Student: How does a small protein grip a site that mixes an exposed strand edge, a greasy patch and a rim of positive charges? The target is a bacterial ApeI dehydratase-like domain-containing protein.

Target sequence: MTKNEQEAWYSLTNIKRTSSNEIFADAIAYENSPWFSGHFPGEPILPGVAQLGMVFNVIKRVCGKNWKISGVKRVKFKRIIKPGDKIKIITNKKDDENSLHTFQVMVDSHIACSGILAVEKITDKNIG

Starting minibinder: LKLPDLEFNITVLDELGEDVYLFEVEFEEDGETKTFKFIFDGTEGRAYDPDSRKELAKLNLNYYEPVQ

Backbone model:
Amino acid sequence: MTKNEQEAWYSLTNIKRTSSNEIFADAIAYENSPWFSGHFPGEPILPGVAQLGMVFNVIKRVCGKNWKISGVKRVKFKRIIKPGDKIKIITNKKDDENSLHTFQVMVDSHIACSGILAVEKITDKNIG
Amino acid sequence: LKLPDLEFNITVLDELGEDVYLFEVEFEEDGETKTFKFIFDGTEGRAYDPDSRKELAKLNLNYYEPVQ
């Protein structure tokens, strides 16, 4: 399976560290994305789970292979995202252990989605 | 469409493949805790019910449902 095909429904560009704790990325969901099929006829809307998928990919590029996503806390959706909207994803490290990251998904300088992404180290299969 | 004022907690119950996850979603509505699970496929851009394996047309984050 080619990893580059995971971006076939959206672009993720300009991924850069803007400070020691902050990562910035640009995104656009393509009109032909499978997420818009069935969501909703005549009014295409990017589902919340697809927005989280983009944030997951930003965090994976930041944290690397020794960390996995364990969950997302306090997720709120405040604005509809449509095909072709210019999306900005901003993440900030919340703790010293690099296990919690706040994130914001923005369109037109307004927050469309926000929450706290939790990651944990892969080196230990300590399942609680 | 109106966005409900809901807050969600999502747990990754399992990683089924690269960029493919089994999620459990939890939220409070009317004083009641509600949960459900779905498979997220980030490679194909689709979500599935984990039992029937049917693609979900309307995701559990229901914040995009039409106003009554």

Tutor: The structures and binding changes here are all computed, not measured. Initially, binder Phe8, Ile10 and Val12 pair backbones with the target's edge, from Ser70 to Val75. Binder Phe38 and Phe40 cover target Val49, while binder Asp5 and Asp19 form salt bridges with target Lys76 and Lys60.

Student: Can I order Ile10→Val/Val12→Trp without worrying about losing binding?

Tutor: No, predicted binding drops. In the binder's first strand, Val10 keeps the backbone hydrogen bond to target Val72. Trp12 reaches target Lys68 but loses the backbone bond to Ser70, so its bulk may disturb the pairing.

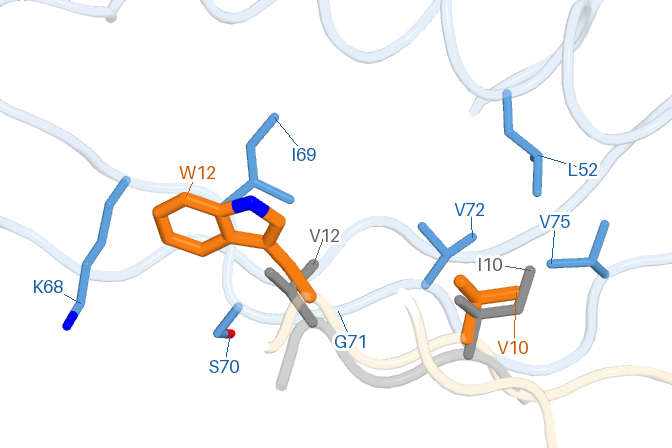
Ile10→Val/Val12→Trp, with old side chains gray, new ones orange, and target residues including Lys68, Ser70 and Val72 blue. Dashes in these pictures mark polar contacts in a single prediction; some don't hold up in repeat predictions, and the text doesn't count them.

Student: Is binding preserved, improved or reduced following Gly45→Ile/Tyr63→Lys?

Tutor: Greatly reduced, in the model. Position 45, in the fourth strand, goes from grazing target Trp9 and Trp35 to grazing Val49. The binder shifts and loses hydrogen bonds to target Trp9 and Lys60. Loop position 63 makes no lasting contact either way, so crowding by isoleucine is plausible.

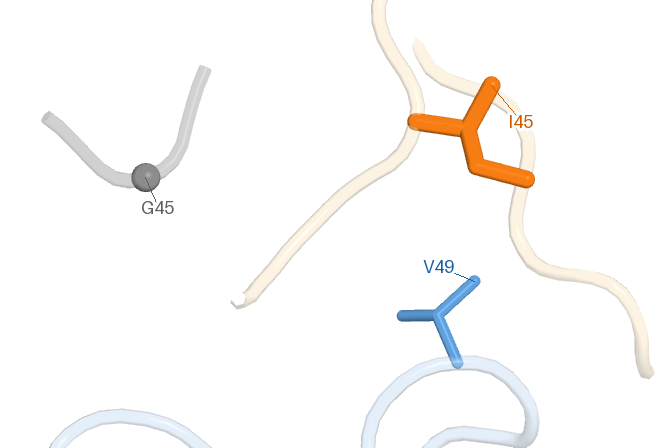
Gly45→Ile near target Val49, with the old binder laid onto the new pose.

Student: What's the likely effect of Phe23→Pro/Ala47→Gly?

Tutor: A large predicted loss, with no reliable placement of the binder. Phe23 in the parent sequence rests against target Phe56, and Ala47 brushes target Trp35. Proline removes a backbone hydrogen-bond donor and glycine adds flexibility, so both may weaken the binder's sheet.

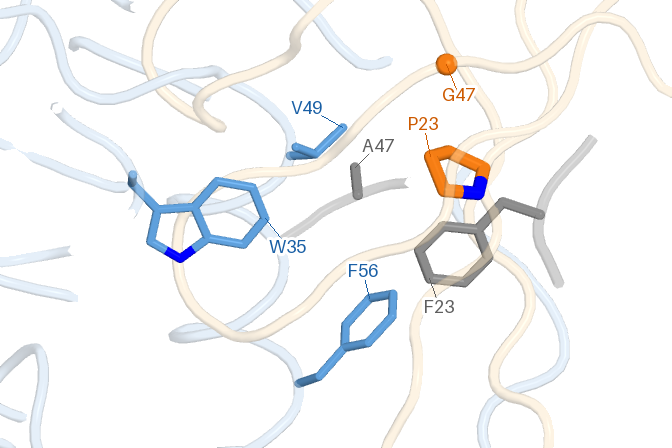
Phe23→Pro/Ala47→Gly laid onto the earlier pose, with target Trp35, Val49 and Phe56.

Student: Can I make Phe40→Tyr/Glu65→Leu without losing binding?

Tutor: Yes, binding is expected to improve, and this becomes the parent sequence. Tyr40, in the third strand, retains contact with target Trp35, Val49 and Gly53. Unlike glutamate, loop residue Leu65 settles against target Gly48, Val49 and Phe77, partly replacing binder Leu61, while binder Leu59 gains packing. A leucine plausibly suits that nonpolar patch, though neither mutation is tested alone.

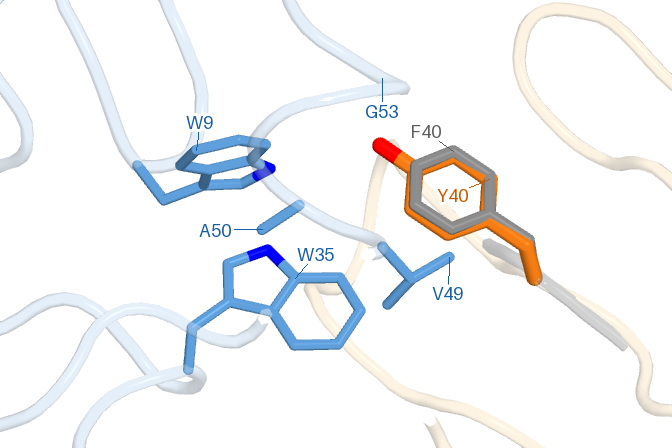
Phe40→Tyr with target Trp35, Val49 and Gly53.

Student: Does Leu3→Met/Leu59→Phe/Tyr64→Leu preserve, improve or reduce binding?

Tutor: Predicted binding is preserved, and the parent sequence stays. Met3 trades target Arg79 for Phe77, and helix residue Phe59 gives up most of leucine's packing. The backbone bond to target Gly48 passes from binder position 64 to Tyr63, so the loop may compensate.

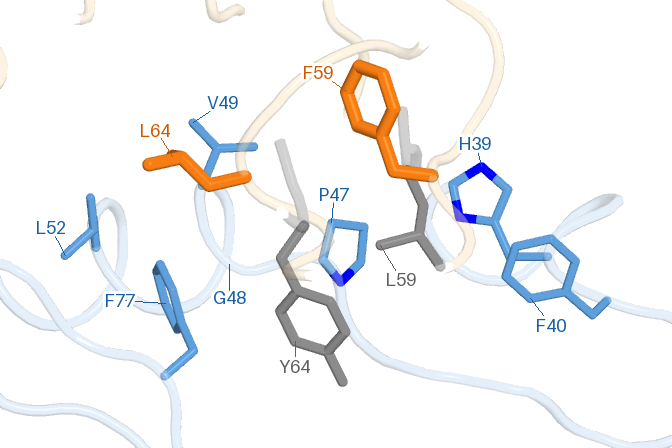
Leu59→Phe/Tyr64→Leu with target Phe40, Gly48, Val49 and Phe77.

Student: What should I expect from Glu44→Phe/Gly45→Ile?

Tutor: A loss in modelled binding. Loop residue Phe44 only skims the target, as glutamate does. Ile45 now presses on target Val49, but the binder moves and its Tyr21 leaves target Phe56 and Lys60.

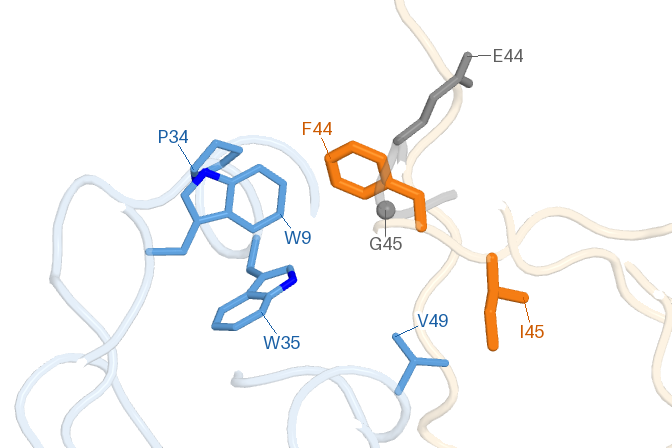
Glu44→Phe/Gly45→Ile with target Pro34, Trp35 and Val49, the old binder laid onto the new pose.

Student: Is Leu1→Ala/Leu61→Met safe to order?

Tutor: Yes, predicted binding holds steady, though neither mutation is carried forward. Ala1 loses most of leucine's contact with target Ile45 and Ile80, and Met61 lets go of target Phe40. These loop contacts seem dispensable in this pose.

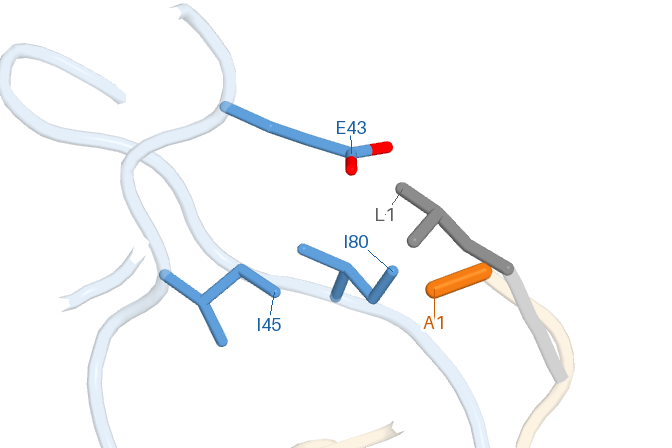
Leu1→Ala with target Glu43, Ile45 and Ile80.

Student: Is binding preserved, improved or reduced following Thr43→Asn/Gly45→Ala/Val67→Asn?

Tutor: Improved, by prediction, giving a new parent sequence. Where Thr43 hardly reaches the target, loop residue Asn43 lies against target Trp9 and bonds through its backbone to Trp35. Ala45 meets target Val49, while position 67 stays free. The binder shifts, adding packing by its Phe8 and Ile10 but separating its Tyr21 from target Phe56 and Lys60. The credit belongs to the set.

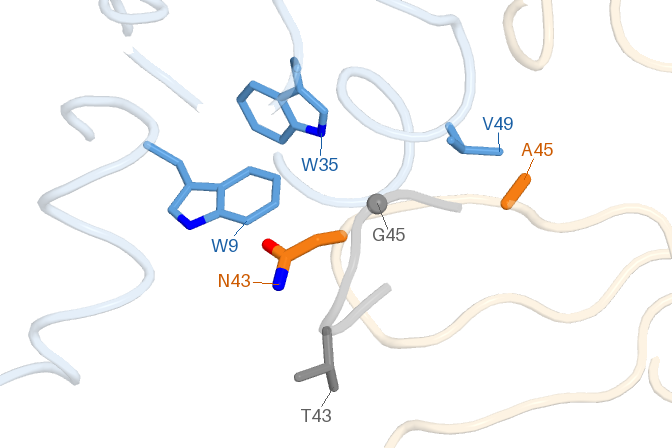
Thr43→Asn/Gly45→Ala with target Trp9, Trp35 and Val49, the old binder laid onto the new pose.

Student: What's the likely effect of Asp19→Gln/Ala45→Ile/Asn60→Leu?

Tutor: A large loss in computed binding. Gln19 reduces a loop's salt bridge with target Lys60 to a hydrogen bond. Ile45 still meets target Val49, but binder Tyr40 no longer does, and Asn43 loses its bond to target Trp35. Leu60's added contact with target Phe77 apparently cannot compensate.

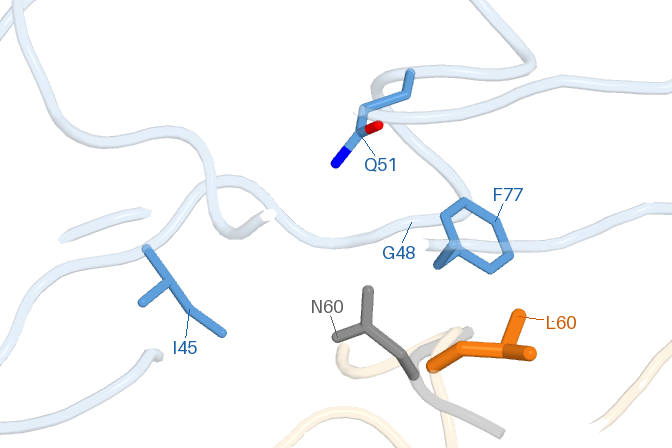
Asn60→Leu with target Ile45, Gly48 and Phe77.

Student: Can I order Asn43→Tyr/Glu44→Leu without risking binding?

Tutor: No, binding is predicted to drop. Both loop positions come away from target Trp9, and the bond to Trp35 disappears. The binder moves, regaining some earlier contacts but breaking its salt bridge to target Lys60. Greasier side chains need not find an aromatic neighbor.

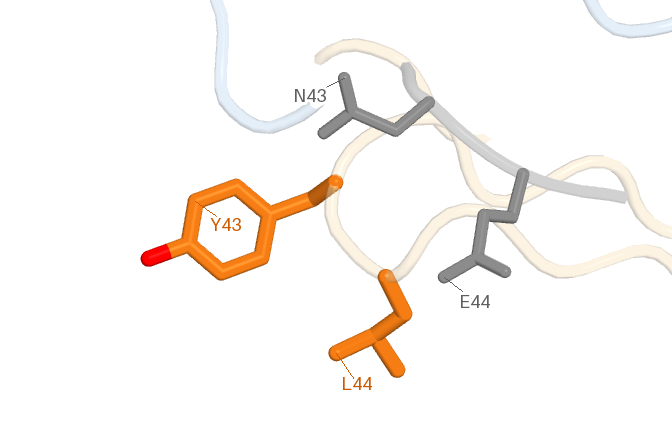
Asn43→Tyr/Glu44→Leu, the old binder laid onto the new pose, with no target residue close enough to draw.

Student: Does Glu7→Tyr/Val12→Arg preserve, improve or reduce binding?

Tutor: It sharply reduces predicted binding. Tyr7 forfeits the salt bridge with target Arg74, Arg12 abandons target Ile69 and Ser70, and the pose changes. Removing an acid and adding a base probably suits this positively charged edge poorly.

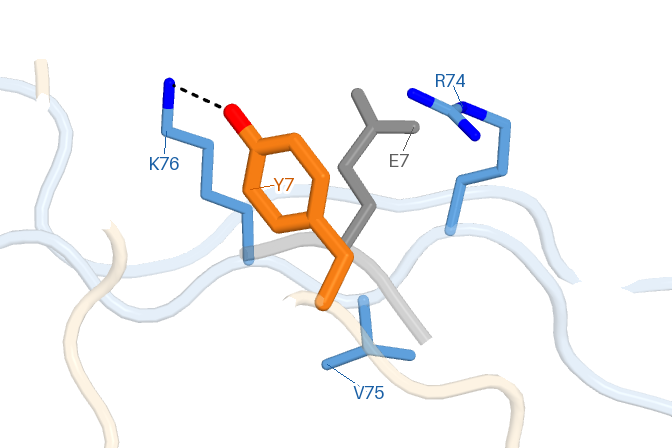
Glu7→Tyr with target Arg74, Val75 and Lys76.

Student: What is Leu6→Asp/Ala45→Leu likely to do?

Tutor: Lower the modelled binding. Loop position 6 still grazes target Val75 and Lys76, and position 45 still meets target Val49, so the contacts don't explain this step.

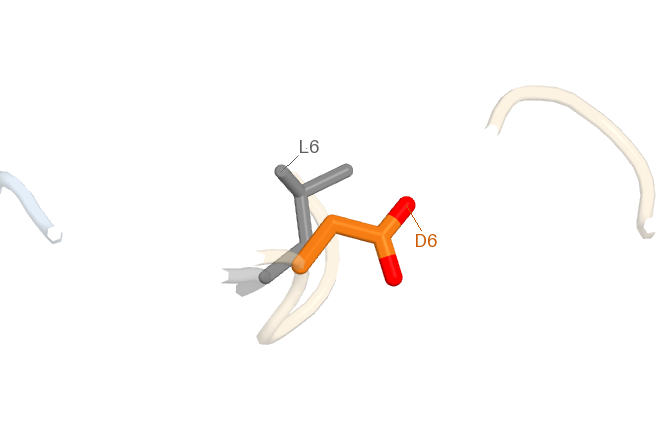
Leu6→Asp, with no target residue close enough to draw.

Student: Could I make Asn9→Asp/Tyr21→Glu/Tyr40→Ile and keep binding?

Tutor: No, predicted binding falls steeply, and the binder has no dependable pose. In the parent sequence, Asn9 and Tyr21 hydrogen-bond to the target backbone at Arg74 and Ile69, and Tyr40 covers target Val49. The acids may fail as hydrogen-bond donors, and losing both aromatic rings may unsettle the sheet.

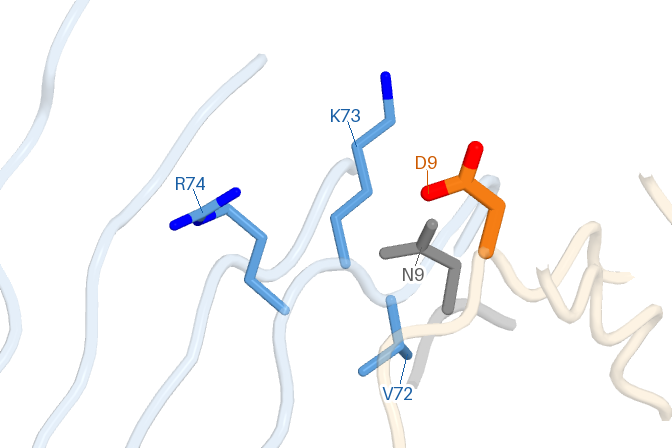
Asn9→Asp with target Val72, Lys73 and Arg74.

Student: Is binding preserved, improved or reduced following Asn43→Thr/Leu65→Ala?

Tutor: Reduced, in the model. Thr43 keeps asparagine's contacts, and Ala65 loses only a light touch on target His39. The cost may be indirect, since binder Glu7, Asp19 and Glu44 lose interactions with target Lys76, Lys60 and Trp9, respectively.

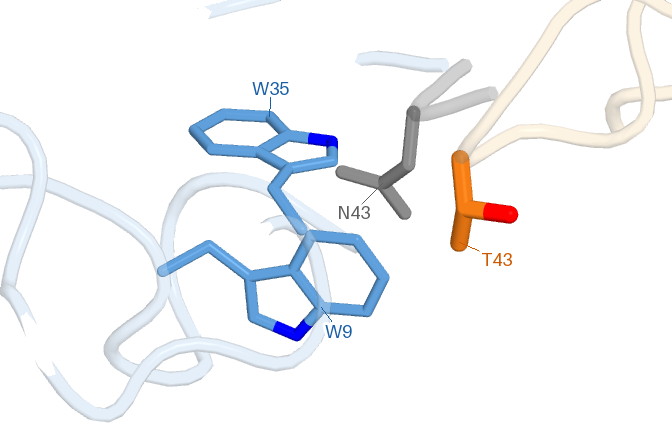
Asn43→Thr with target Trp9 and Trp35.

Student: What's the likely effect of Leu1→Glu/Ile10→Phe/Phe38→His?

Tutor: A predicted loss. Phe10 keeps its strand pairing and also reaches target Leu52 and Val75, but Glu1 leaves target Ile45, and His38 only brushes target Val49 as the binder shifts. Polar replacements probably suit those greasy surfaces less well.

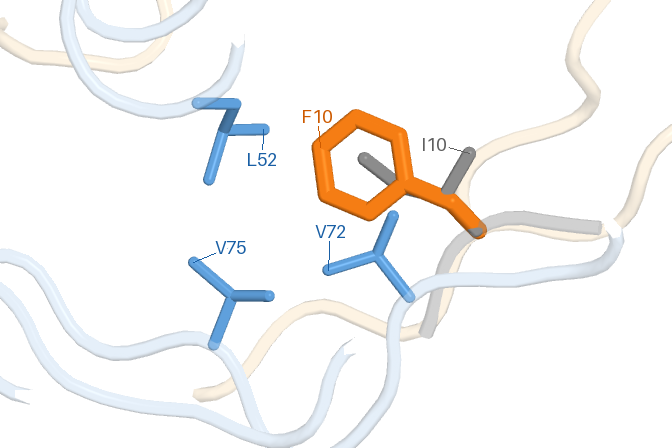
Ile10→Phe with target Leu52, Val72 and Val75.

Student: Can I order Ile10→Leu/Phe23→Met/Leu61→Gln without losing binding?

Tutor: No, binding is expected to drop. Leu10 still holds target Val72, but Met23 loses target Ile69. Gln61 surrenders leucine's packing against target Val49 and Phe77, along with the backbone bond to Val49. Leu61 is more engaged in this parent sequence than when methionine is tolerated there, which may explain the difference.

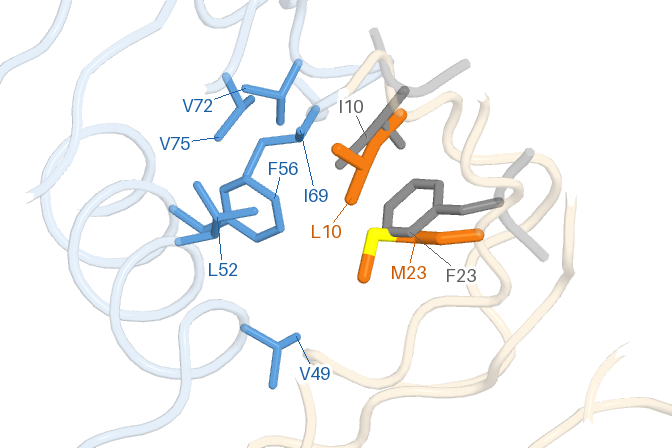
Ile10→Leu/Phe23→Met with target Phe56, Ile69 and Val72.

Student: Which design comes out best overall?

Tutor: The one carrying Phe40→Tyr/Thr43→Asn/Gly45→Ala/Glu65→Leu/Val67→Asn. Its predicted binding is far better than at the start, and its interface is confidently modelled.

Final sequence: LKLPDLEFNITVLDELGEDVYLFEVEFEEDGETKTFKFIYDGNEARAYDPDSRKELAKLNLNYYLPNQ

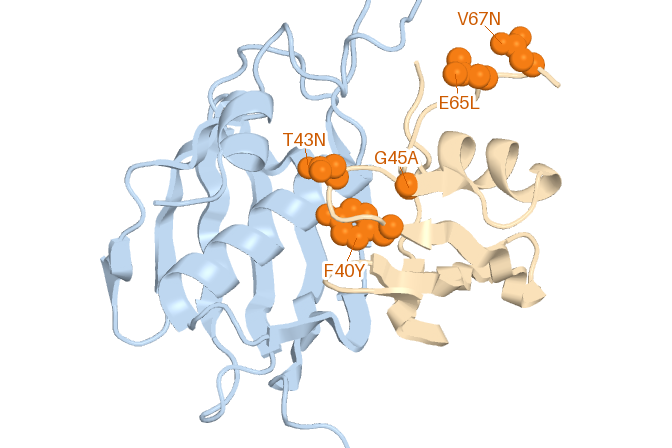
The final complex, target pale blue and binder pale orange, with side chains that differ from the start as orange spheres.

Student: What does this target want from a binder?

Tutor: The predictions favor a strand, binder Phe8 to Val12, running along the target's exposed edge, with a compact nonpolar residue at 12. They favor acids at binder positions 5, 7, 15 and 19, facing target Lys76, Arg74, Lys68 and Lys60. Binder Phe38, Tyr40, Ala45 and Leu61 give target Val49 a hydrophobic cover, the rings of binder Tyr21 and Phe23 meet target Ile69, and the polar loop at Asn43 and Glu44 lies against target Trp9.

Because the mutations come in groups, the cautions are inferences: avoid isoleucine or leucine at binder position 45, proline within the sheet, added positive charge beside the basic edge, and polar replacements in the hydrophobic cover.